The target is an SCP2 sterol-binding domain-containing protein from Streptomyces, shown here as a sequence that may be only one domain of it. SCP2 domains are best known for binding sterols and other lipids.

Target sequence: MLFEKLLHRADAELALGCRPAVDRPLAADGIDEFLVNLSFATSFAPKVANLRGPDKTIRFRTTDRDDAWLVRLRPDGFGLDTSPAADTADATVRGTAADLLLLVYGRLSYEAEALAHEGDEHLLGHWFANSAI

The binder is a nanobody of 120 residues, numbered sequentially along the chain rather than by an antibody scheme.

Starting design: EVQLVESGGGLVQAGGSLRLSCAASGFTHGKLMYYWYRQAPGKEREWVAAILLGDITYYADSVKGRFTISRDNSKNTVYLQMNSLKPEDTAVYYCNVKTLGRSPRRTSYWGQGTQVTVSS

Predicted structure:
């Protein structure tokens, strides 16, 4: 997919100390695809089965677009909620669409200077420790 | 009505190749994710390959480099190209299609399976 090629290019640019350039609408599509794909990945990424909880929520919100994603961790798995603005979230991470793309794919830490985060730190740590595919 | 029609199985000698197909119909649109599983006699069903949104592919270690999953979204059809087949690949191969349901719910559909037999 075009998306794997963009991530490979971003990895090369990071290795050279460059900030990767990712088109903003492509980045938002990539975040959506990653989060959906992750929810279907338990057969080949066993750590994803640990993404469960008692109705805990994480919001990802762009600072350079009007996009947000809310993931909800239930006892039987997690899913992407269709109404991300309606509820408070237990944790939130904000950044540009490009930086959020790098974040969800494990190329940036949620603690990186380019990102802002708030809320349940244990929940964020748990998510990023188990969301690699 | 949702239907999954698998084809392409058969008998082949070790080192040979087969291409499995699974045509999915009755889905209203969309974002389908495709999996291949297999079940050898006396064993549990095991995952073989997946193609998810964005054509991102994953393979079980036992088939990496030999099997290739691909799809044709215009036909809602997934393929499994199986090269360098081994007797250990002998199994019934199942197509599995997943689609989005209500969050966090998923909807999953299975084919009837196609037999692959690899003779030494």
């Amino acid at each position: 997919m075009l998306f794997e090629k963009l991530l490979h290019r971003a990895d090369a640019e990071l290795a050279l100390g460059c900030r990767p350039a990712v088109d903003r609408p492509l980045a938002a599509d990539g975040i959506d695809e990653f989060l959906v794909n992750l929810s279907f990945a338990t057969s080949f990424a066993p750590k994803v089965a640990n993404l469960r909880g008692p109705d805990k929520t994480i919001r990802f919100r762009t600072t350079d677009r009007d996009d947000a994603w809310l993931v909800r961790l239930r006892p039987d798995g997690f899913g992407l909620d269709t109404s991300p603005a309606a509820d408070t979230a237990d944790a939130t991470v904000r950044g540009t669409a490009a930086d959020l793309l790098l974040l969800v794919y494990g190329r940036l830490s949620y603690e990186a200077e380019a990102l802002a985060h708030e809320g349940d730190e244990h929940l964020l740590g748990h998510w990023f420790a188990n969301s690699a595919i | 009505e949702v239907q999954l029609v698998e084809s392409g199985g058969g008998l082949v000698q070790a080192g040979g190749s087969l291409r499995l197909s699974c045509a999915a119909s009755g889905f209203t649109h969309g974002k389908l994710m495709y999996y291949w599983y297999r079940q050898a006699p006396g064993k549990e069903r095991e995952w073989v390959a997946a193609i998810l949104l964005g054509d991102i592919t994953y393979y079980a270690d036992s088939v990496k480099g030999r099997f290739t999953i691909s799809r044709d979204n215009s036909k809602n059809t997934v393929y499994l190209q199986m090269n360098s087949l081994k007797p250990e690949d002998t199994a019934v191969y199942y197509c599995n299609v997943k689609t989005l349901g209500r969050s966090p719910r998923r909807t999953s559909y299975w084919g009837q399976g196609t037999q692959v037999t690899v003779s030494s």

In its modelled pose, the nanobody sits mainly on target helix residues E33, V36, N37, S39 and F40, with S43 and F44 in the loop just after. F40 is the busiest point: the binder's M33 in CDR1 and K98, L100 and R106 in CDR3 all rest against it, while the Y35 side chain hydrogen-bonds to its backbone. In CDR2, A50, L52 and Y58 cover F44, with L52 also reaching N37 and Y58 reaching I133. L53 lies against E33, V36 and N37, and its backbone hydrogen-bonds to N37. From the framework, Y37 hydrogen-bonds to S43, and W47 covers S43 and F44. At the edges, K31 forms a salt bridge with D32, and S103 hydrogen-bonds to the backbone of L80. No experiment stands behind any of this: structures and binding effects alike are computed.

The first candidate carries G54S and P104K. G54, in CDR2, only grazes the target's M1 and E33, and P104, in CDR3, has no lasting contact. The predicted effect is strongly negative, and the best design so far stays as it is. The model gives no reliable placement for the new side chains, and the original contacts are too slight to explain so large a loss.

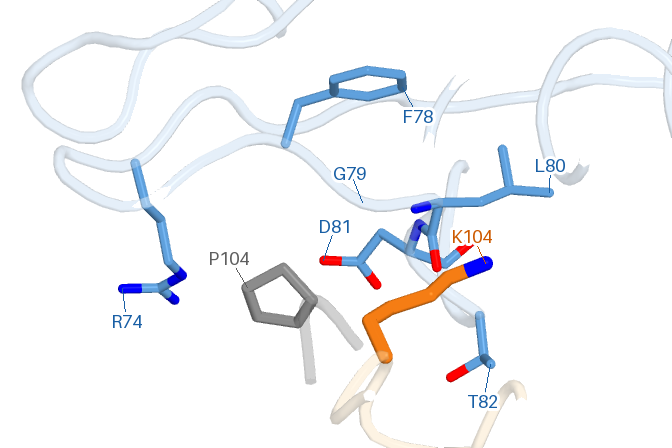
P104K, with the old side chain gray, the new one orange and target residues including R74, F78 and L80 blue, laid onto the earlier design's pose. These views use one predicted model apiece and draw its polar contacts as dashes; the description keeps to bonds found in a majority of the models.

The next candidate pairs G54L, at that same lightly touching CDR2 glycine, with L100P in CDR3, where L100 rests on the target's F40. The pair is predicted to have a strongly negative effect, so neither mutation is kept. No dependable interface remains to be read. Proline is smaller than leucine and may cover F40 less well, but the pair leaves the blame undivided.

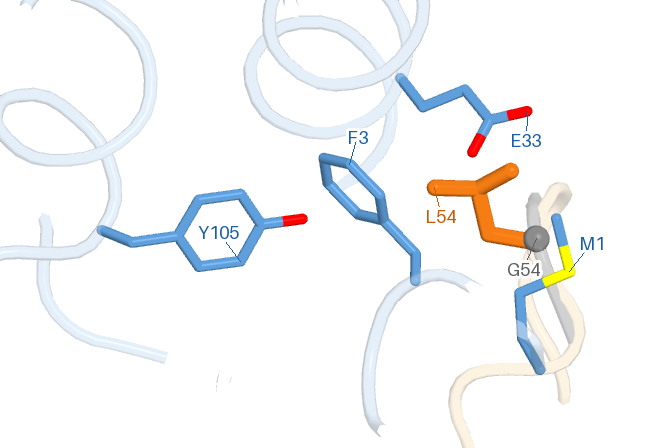
G54L near the target's M1, F3, E33 and Y105, laid onto the earlier design's pose.

L52D and R106K come together in another candidate. L52 lies against the target's N37 and F44, and R106 lies on F40. The predicted effect is negative, and by a wide margin; the best design so far is unchanged. The new contacts cannot be trusted, but a negative charge beside the aromatic F44 is a likely problem.

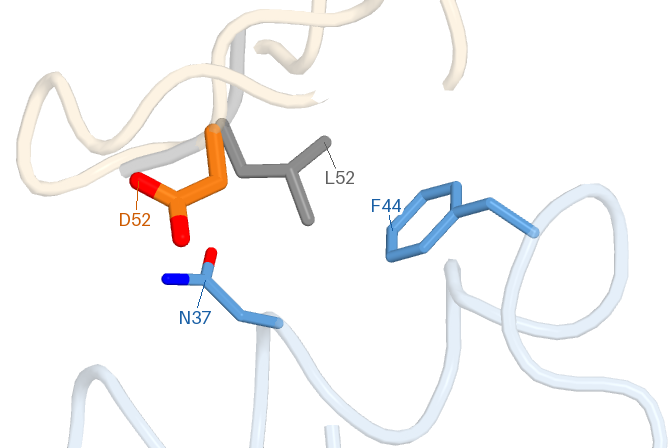
L52D beside the target's N37 and F44, laid onto the earlier design's pose.

M33L and R106S both fall where the binder meets F40: M33 from CDR1, R106 from CDR3. This candidate, too, has a strongly negative predicted effect and is set aside. The modelled pose is too uncertain to show what replaces the old contacts. Serine is much shorter than arginine, so it probably covers less of F40, though M33L may contribute.

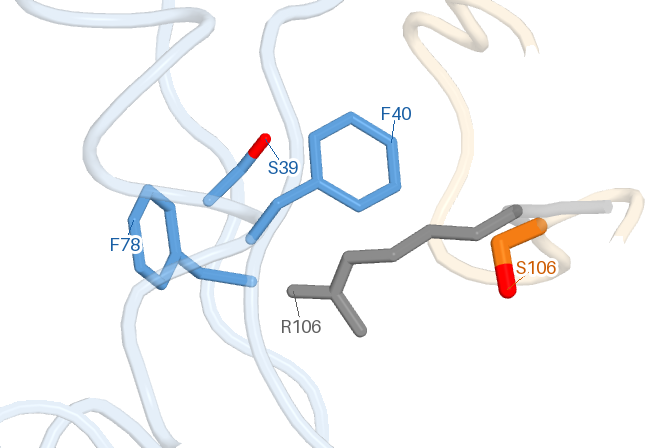
R106S near the target's S39, F40 and F78.

The candidate with Y35F and L52K alters a hydrogen bond and a greasy contact. The Y35 side chain bonds to the backbone of F40, while L52 covers N37 and F44. The predicted effect is strongly negative, and the best design so far stands. No trustworthy contacts emerge for either new residue. F35 lacks the hydroxyl that tyrosine offers for hydrogen bonding, and K52 brings charge to F44; either could be costly.

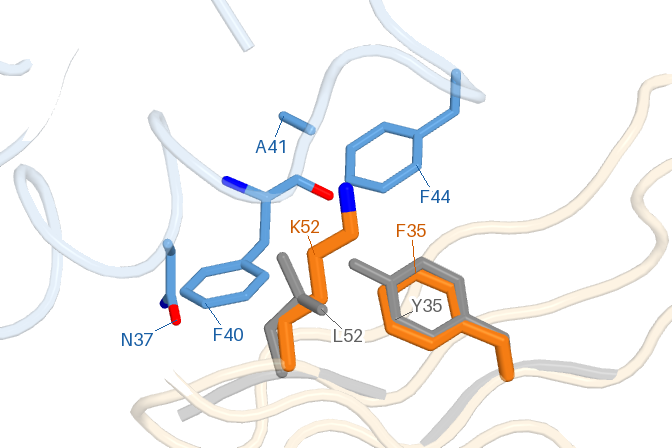
L52K and Y35F with the target's N37, F40, A41 and F44, laid onto the earlier design's pose.

M33R replaces the CDR1 methionine resting on F40, and L53Y replaces the CDR2 leucine that touches E33, V36 and N37 while its backbone hydrogen-bonds to N37. For this pair the predicted effect is negative and large, and both mutations are dropped. The model does not settle on a credible interface. A charged arginine is presumably a poor match for F40, and tyrosine's extra bulk may not fit where L53 sits.

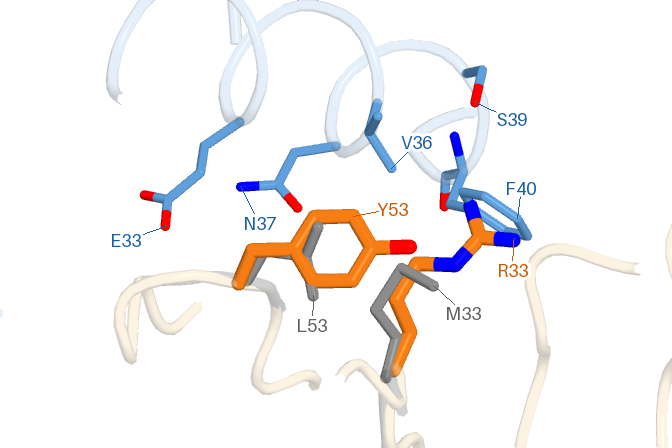
L53Y and M33R with the target's E33, V36, N37, S39 and F40, laid onto the earlier design's pose.

D55I and P104I introduce isoleucine twice. D55, in CDR2, makes only glancing contact with the target's M1; P104 has no stable partner. The predicted effect is strongly negative, leaving the best design so far in place. Neither isoleucine can be assigned a contact with any assurance, and what the old residues touched does not account for the scale of the result.

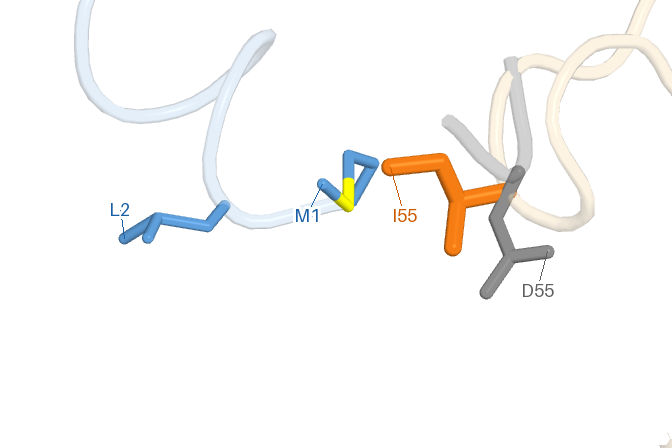
D55I near the target's M1 and L2, laid onto the earlier design's pose.

G54S returns in a different pairing, now with Y58R. G54 brushes M1 and E33, whereas Y58 lies firmly against F44 and I133. The candidate's predicted effect is strongly negative, and it is not carried forward. Its contacts cannot be read reliably. Swapping an aromatic ring for a charged chain beside two hydrophobic residues is the likelier cause, but G54S is not cleared.

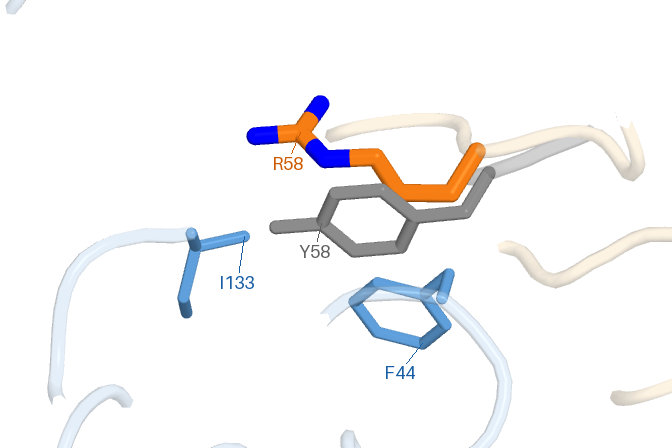
Y58R beside the target's F44 and I133.

L52H is combined with P104V. Here L52 has its contacts with N37 and F44 to lose, while P104 has none that last. The predicted effect is again far on the negative side, and the best design so far holds. The new histidine has no dependable position. It is more polar than leucine, which probably suits F44 less well.

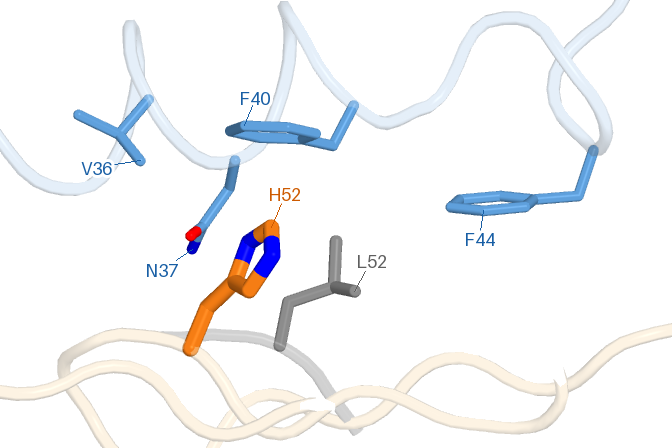
L52H near the target's V36, N37, F40 and F44.

A50S and Y58L both act on the CDR2 surface facing F44: A50 lies against that residue, and Y58 covers it together with I133. The predicted effect is strongly negative, so both original residues remain. No firm contacts can be listed for the replacements. Y58L keeps a hydrophobic side chain but loses the aromatic ring, and A50S adds polarity; either may weaken the cover over F44.

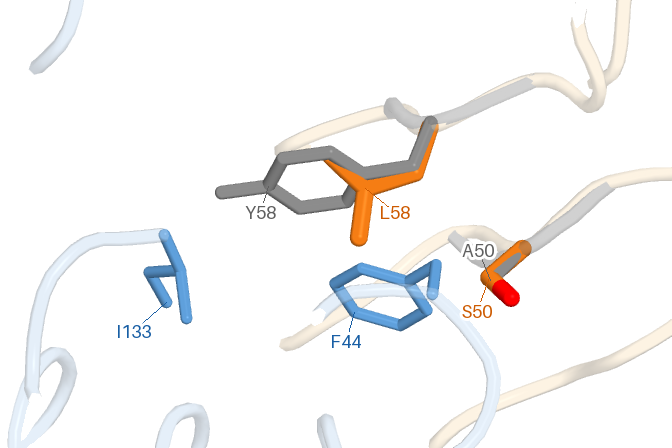
Y58L and A50S near the target's F44 and I133, laid onto the earlier design's pose.

Y35R and D55W make up another candidate. Y35 supplies the side-chain hydrogen bond to the F40 backbone, and D55 just reaches M1. The predicted effect is strongly negative, with no change to the best design so far. The computed pose is not secure enough to assign new contacts. Arginine places a long, charged chain where a neutral aromatic one was, a plausible source of trouble, although the bulky W55 could matter too.

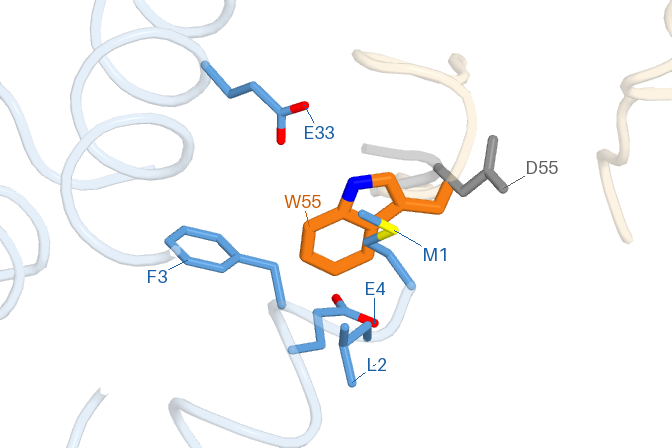
D55W near the target's M1, L2, F3, E4 and E33, laid onto the earlier design's pose.

L52Q and L53M change neighboring leucines. L52 touches N37 and F44; L53 covers E33, V36 and N37 and adds its backbone hydrogen bond to N37. This candidate's predicted effect is negative, again heavily, and both leucines stay. Where the new side chains would rest is unclear. Methionine is still hydrophobic, so the polar glutamine facing F44 looks the likelier culprit, without proof from a separate test.

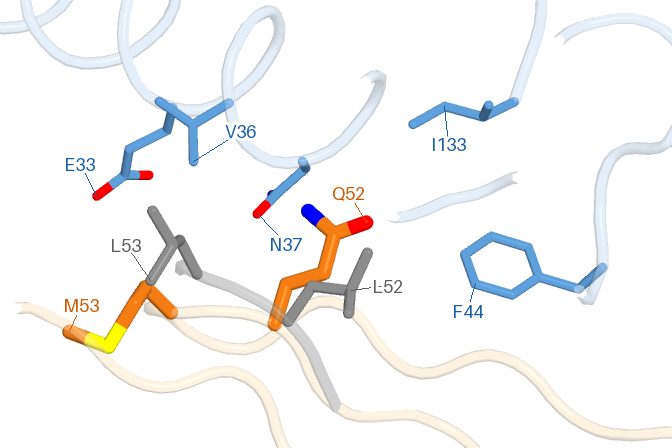
L53M and L52Q with the target's E33, V36, N37, F44 and I133, laid onto the earlier design's pose.

A50I enlarges the small CDR2 residue that lies against F44, and P104D puts an acid at the CDR3 position without a steady contact. The predicted effect is strongly negative, and neither mutation survives. The interface is again too uncertain to interpret. Isoleucine may be too large for the space alanine occupies, but the new charge at 104 is an untested alternative.

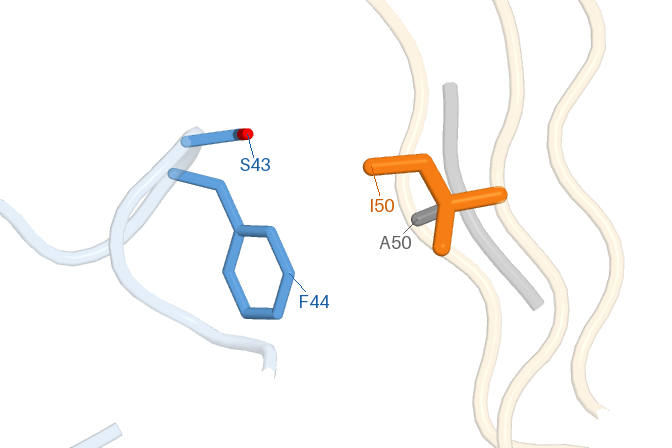
A50I near the target's S43 and F44.

Y35I and L52T alter the hydrogen bond to the F40 backbone and the leucine covering N37 and F44. Together their predicted effect is strongly negative; the best design so far does not move. Nothing can be said confidently about the contacts of I35 or T52. Isoleucine cannot make tyrosine's side-chain hydrogen bond, and threonine is smaller and more polar than leucine, so both changes may hurt.

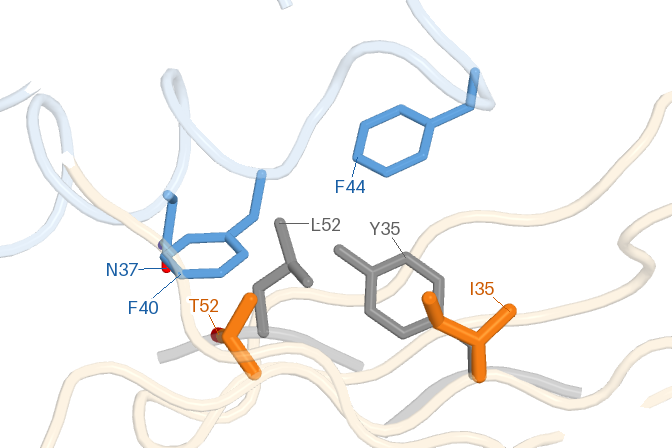
L52T and Y35I near the target's N37, F40 and F44, laid onto the earlier design's pose.

K31Y and M33F change two CDR1 residues. K31 holds the salt bridge with the target's D32, and M33 rests on F40. The predicted effect is positive, and both mutations enter the best design so far. Y31 has no lasting contact, so the salt bridge is gone, and L53 no longer lies against N37. F33 still covers F40, where an aromatic ring probably suits another aromatic ring, though the gain belongs to the pair.

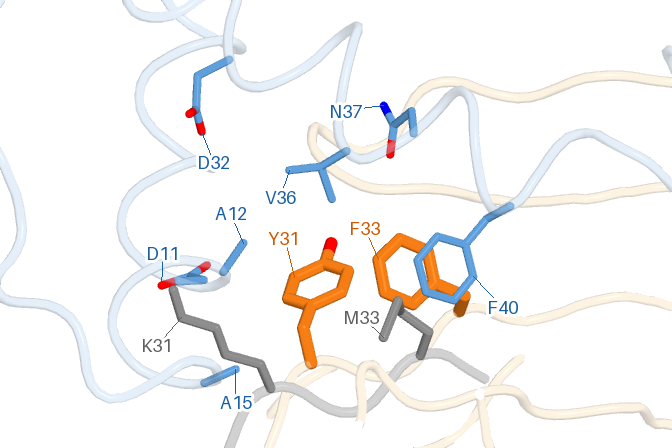
M33F and K31Y with the target's D11, A12, A15, D32, V36, N37 and F40.

On this new background, G101D and T107S both fall in CDR3, at positions with no steady target contact. The predicted effect is positive, and the two mutations are kept. Neither D101 nor S107 gains a stable contact with the target, so the interface offers no explanation, and the pair does not show which change helps.

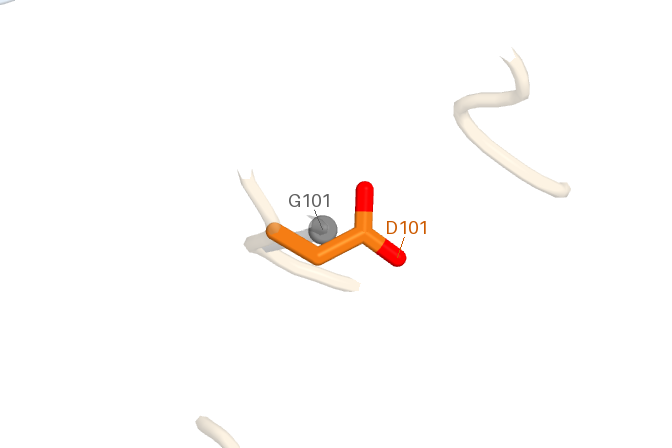
G101D, with no target residue close enough to be drawn.

L52T now appears beside R102Y. L52 still covers N37 and F44, while R102, in CDR3, only skims the target's T82. The predicted effect is strongly negative, and the best design so far keeps L52 and R102. The model offers no reliable contacts for the new residues. Threonine's smaller, more polar side chain is a reasonable suspect beside F44, but R102Y shares the uncertainty.

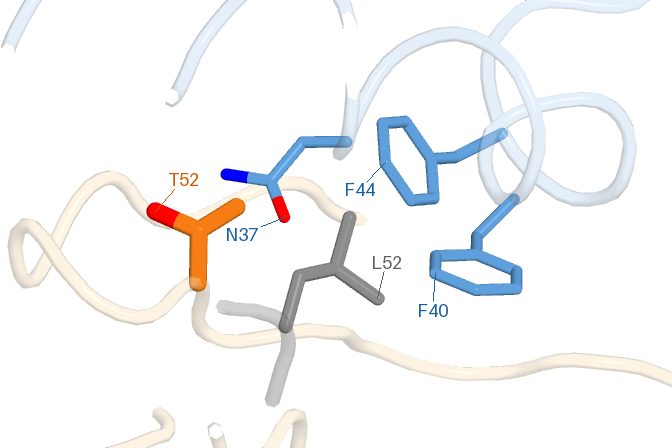
L52T near the target's N37, F40 and F44.

L32S, in CDR1, is paired with P104G, in CDR3. Neither L32 nor P104 has a steady contact with the target. The predicted effect is positive, and both mutations are carried forward. S32 and G104 also remain without lasting contacts, so the benefit cannot be traced to the interface or to one of the two.

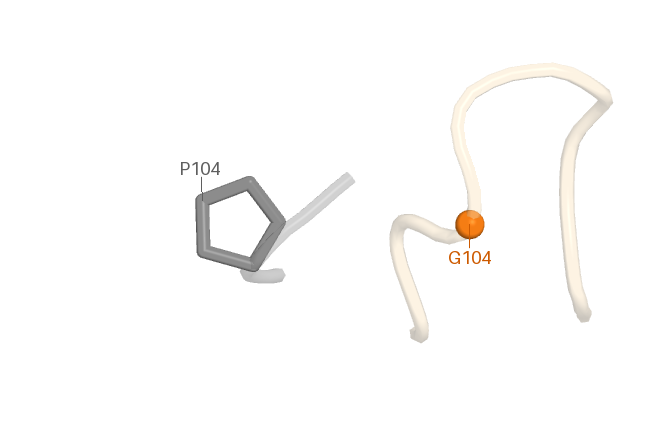
P104G, with the old binder laid onto the new pose and no target residue close enough to be drawn.

This last candidate is the best design overall. It combines K31Y, L32S, M33F, G101D, P104G and T107S, and its predicted improvement over the starting design is large.

Final design: EVQLVESGGGLVQAGGSLRLSCAASGFTHGYSFYYWYRQAPGKEREWVAAILLGDITYYADSVKGRFTISRDNSKNTVYLQMNSLKPEDTAVYYCNVKTLDRSGRRSSYWGQGTQVTVSS

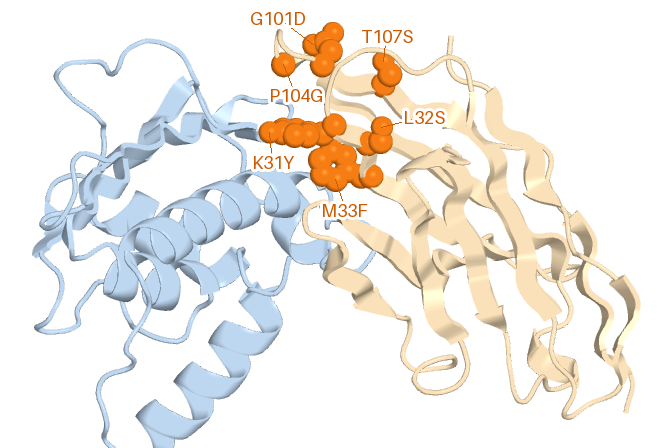
The whole final complex, with the target pale blue, the binder pale orange and the side chains that differ from the start shown as orange spheres.

The final interface is modelled with confidence. F33 now touches V36 as well as F40, and R106 adds a hydrogen bond to S39 while still covering F40. L53 again lies against E33, V36 and N37. The starting contacts of K31 and S103 are absent.

What the predictions favor is a binder that covers F40 and F44 and keeps its hold on the helix around N37. Position 33 suits a hydrophobic side chain, with phenylalanine present in the improved design; M33L and M33R both occur in losing pairs. At 35, tyrosine offers both an aromatic ring and a hydrogen bond to the F40 backbone, and its replacements by F, R and I all come in unfavorable pairs.

Position 52 gives the most repeated lesson. Leucine covers N37 and F44, and every candidate with D, K, H, Q or T there is predicted to be much worse. Each also carries a second mutation, but the pattern favors a hydrophobic residue and argues against polar or charged ones. Leucine is also the safest choice at 53, where Y and M appear only in losing pairs. At 50, small alanine fits beside F44, while at 58 tyrosine covers F44 and I133; the replacements tried at either position do not improve the prediction.

In CDR3, keeping L100 and R106 against F40 is the cautious choice, as L100P, R106K and R106S all belong to losing pairs. K98, like framework residues Y37 and W47, also contributes contacts, but its replacement is untested.

Contacts do not tell the whole story. The salt bridge from K31 proves dispensable in the prediction when K31Y comes with M33F. G54 and D55 touch little, yet every candidate that changes them fares badly, so they are best left alone unless tested singly. At 104, glycine belongs to a favorable pair, while K, I, V and D belong to unfavorable ones, for no reason the contacts reveal. The gains that include positions 32, 101, 104 and 107 are equally unexplained, so those mutations are better treated as leads for separate testing than as rules.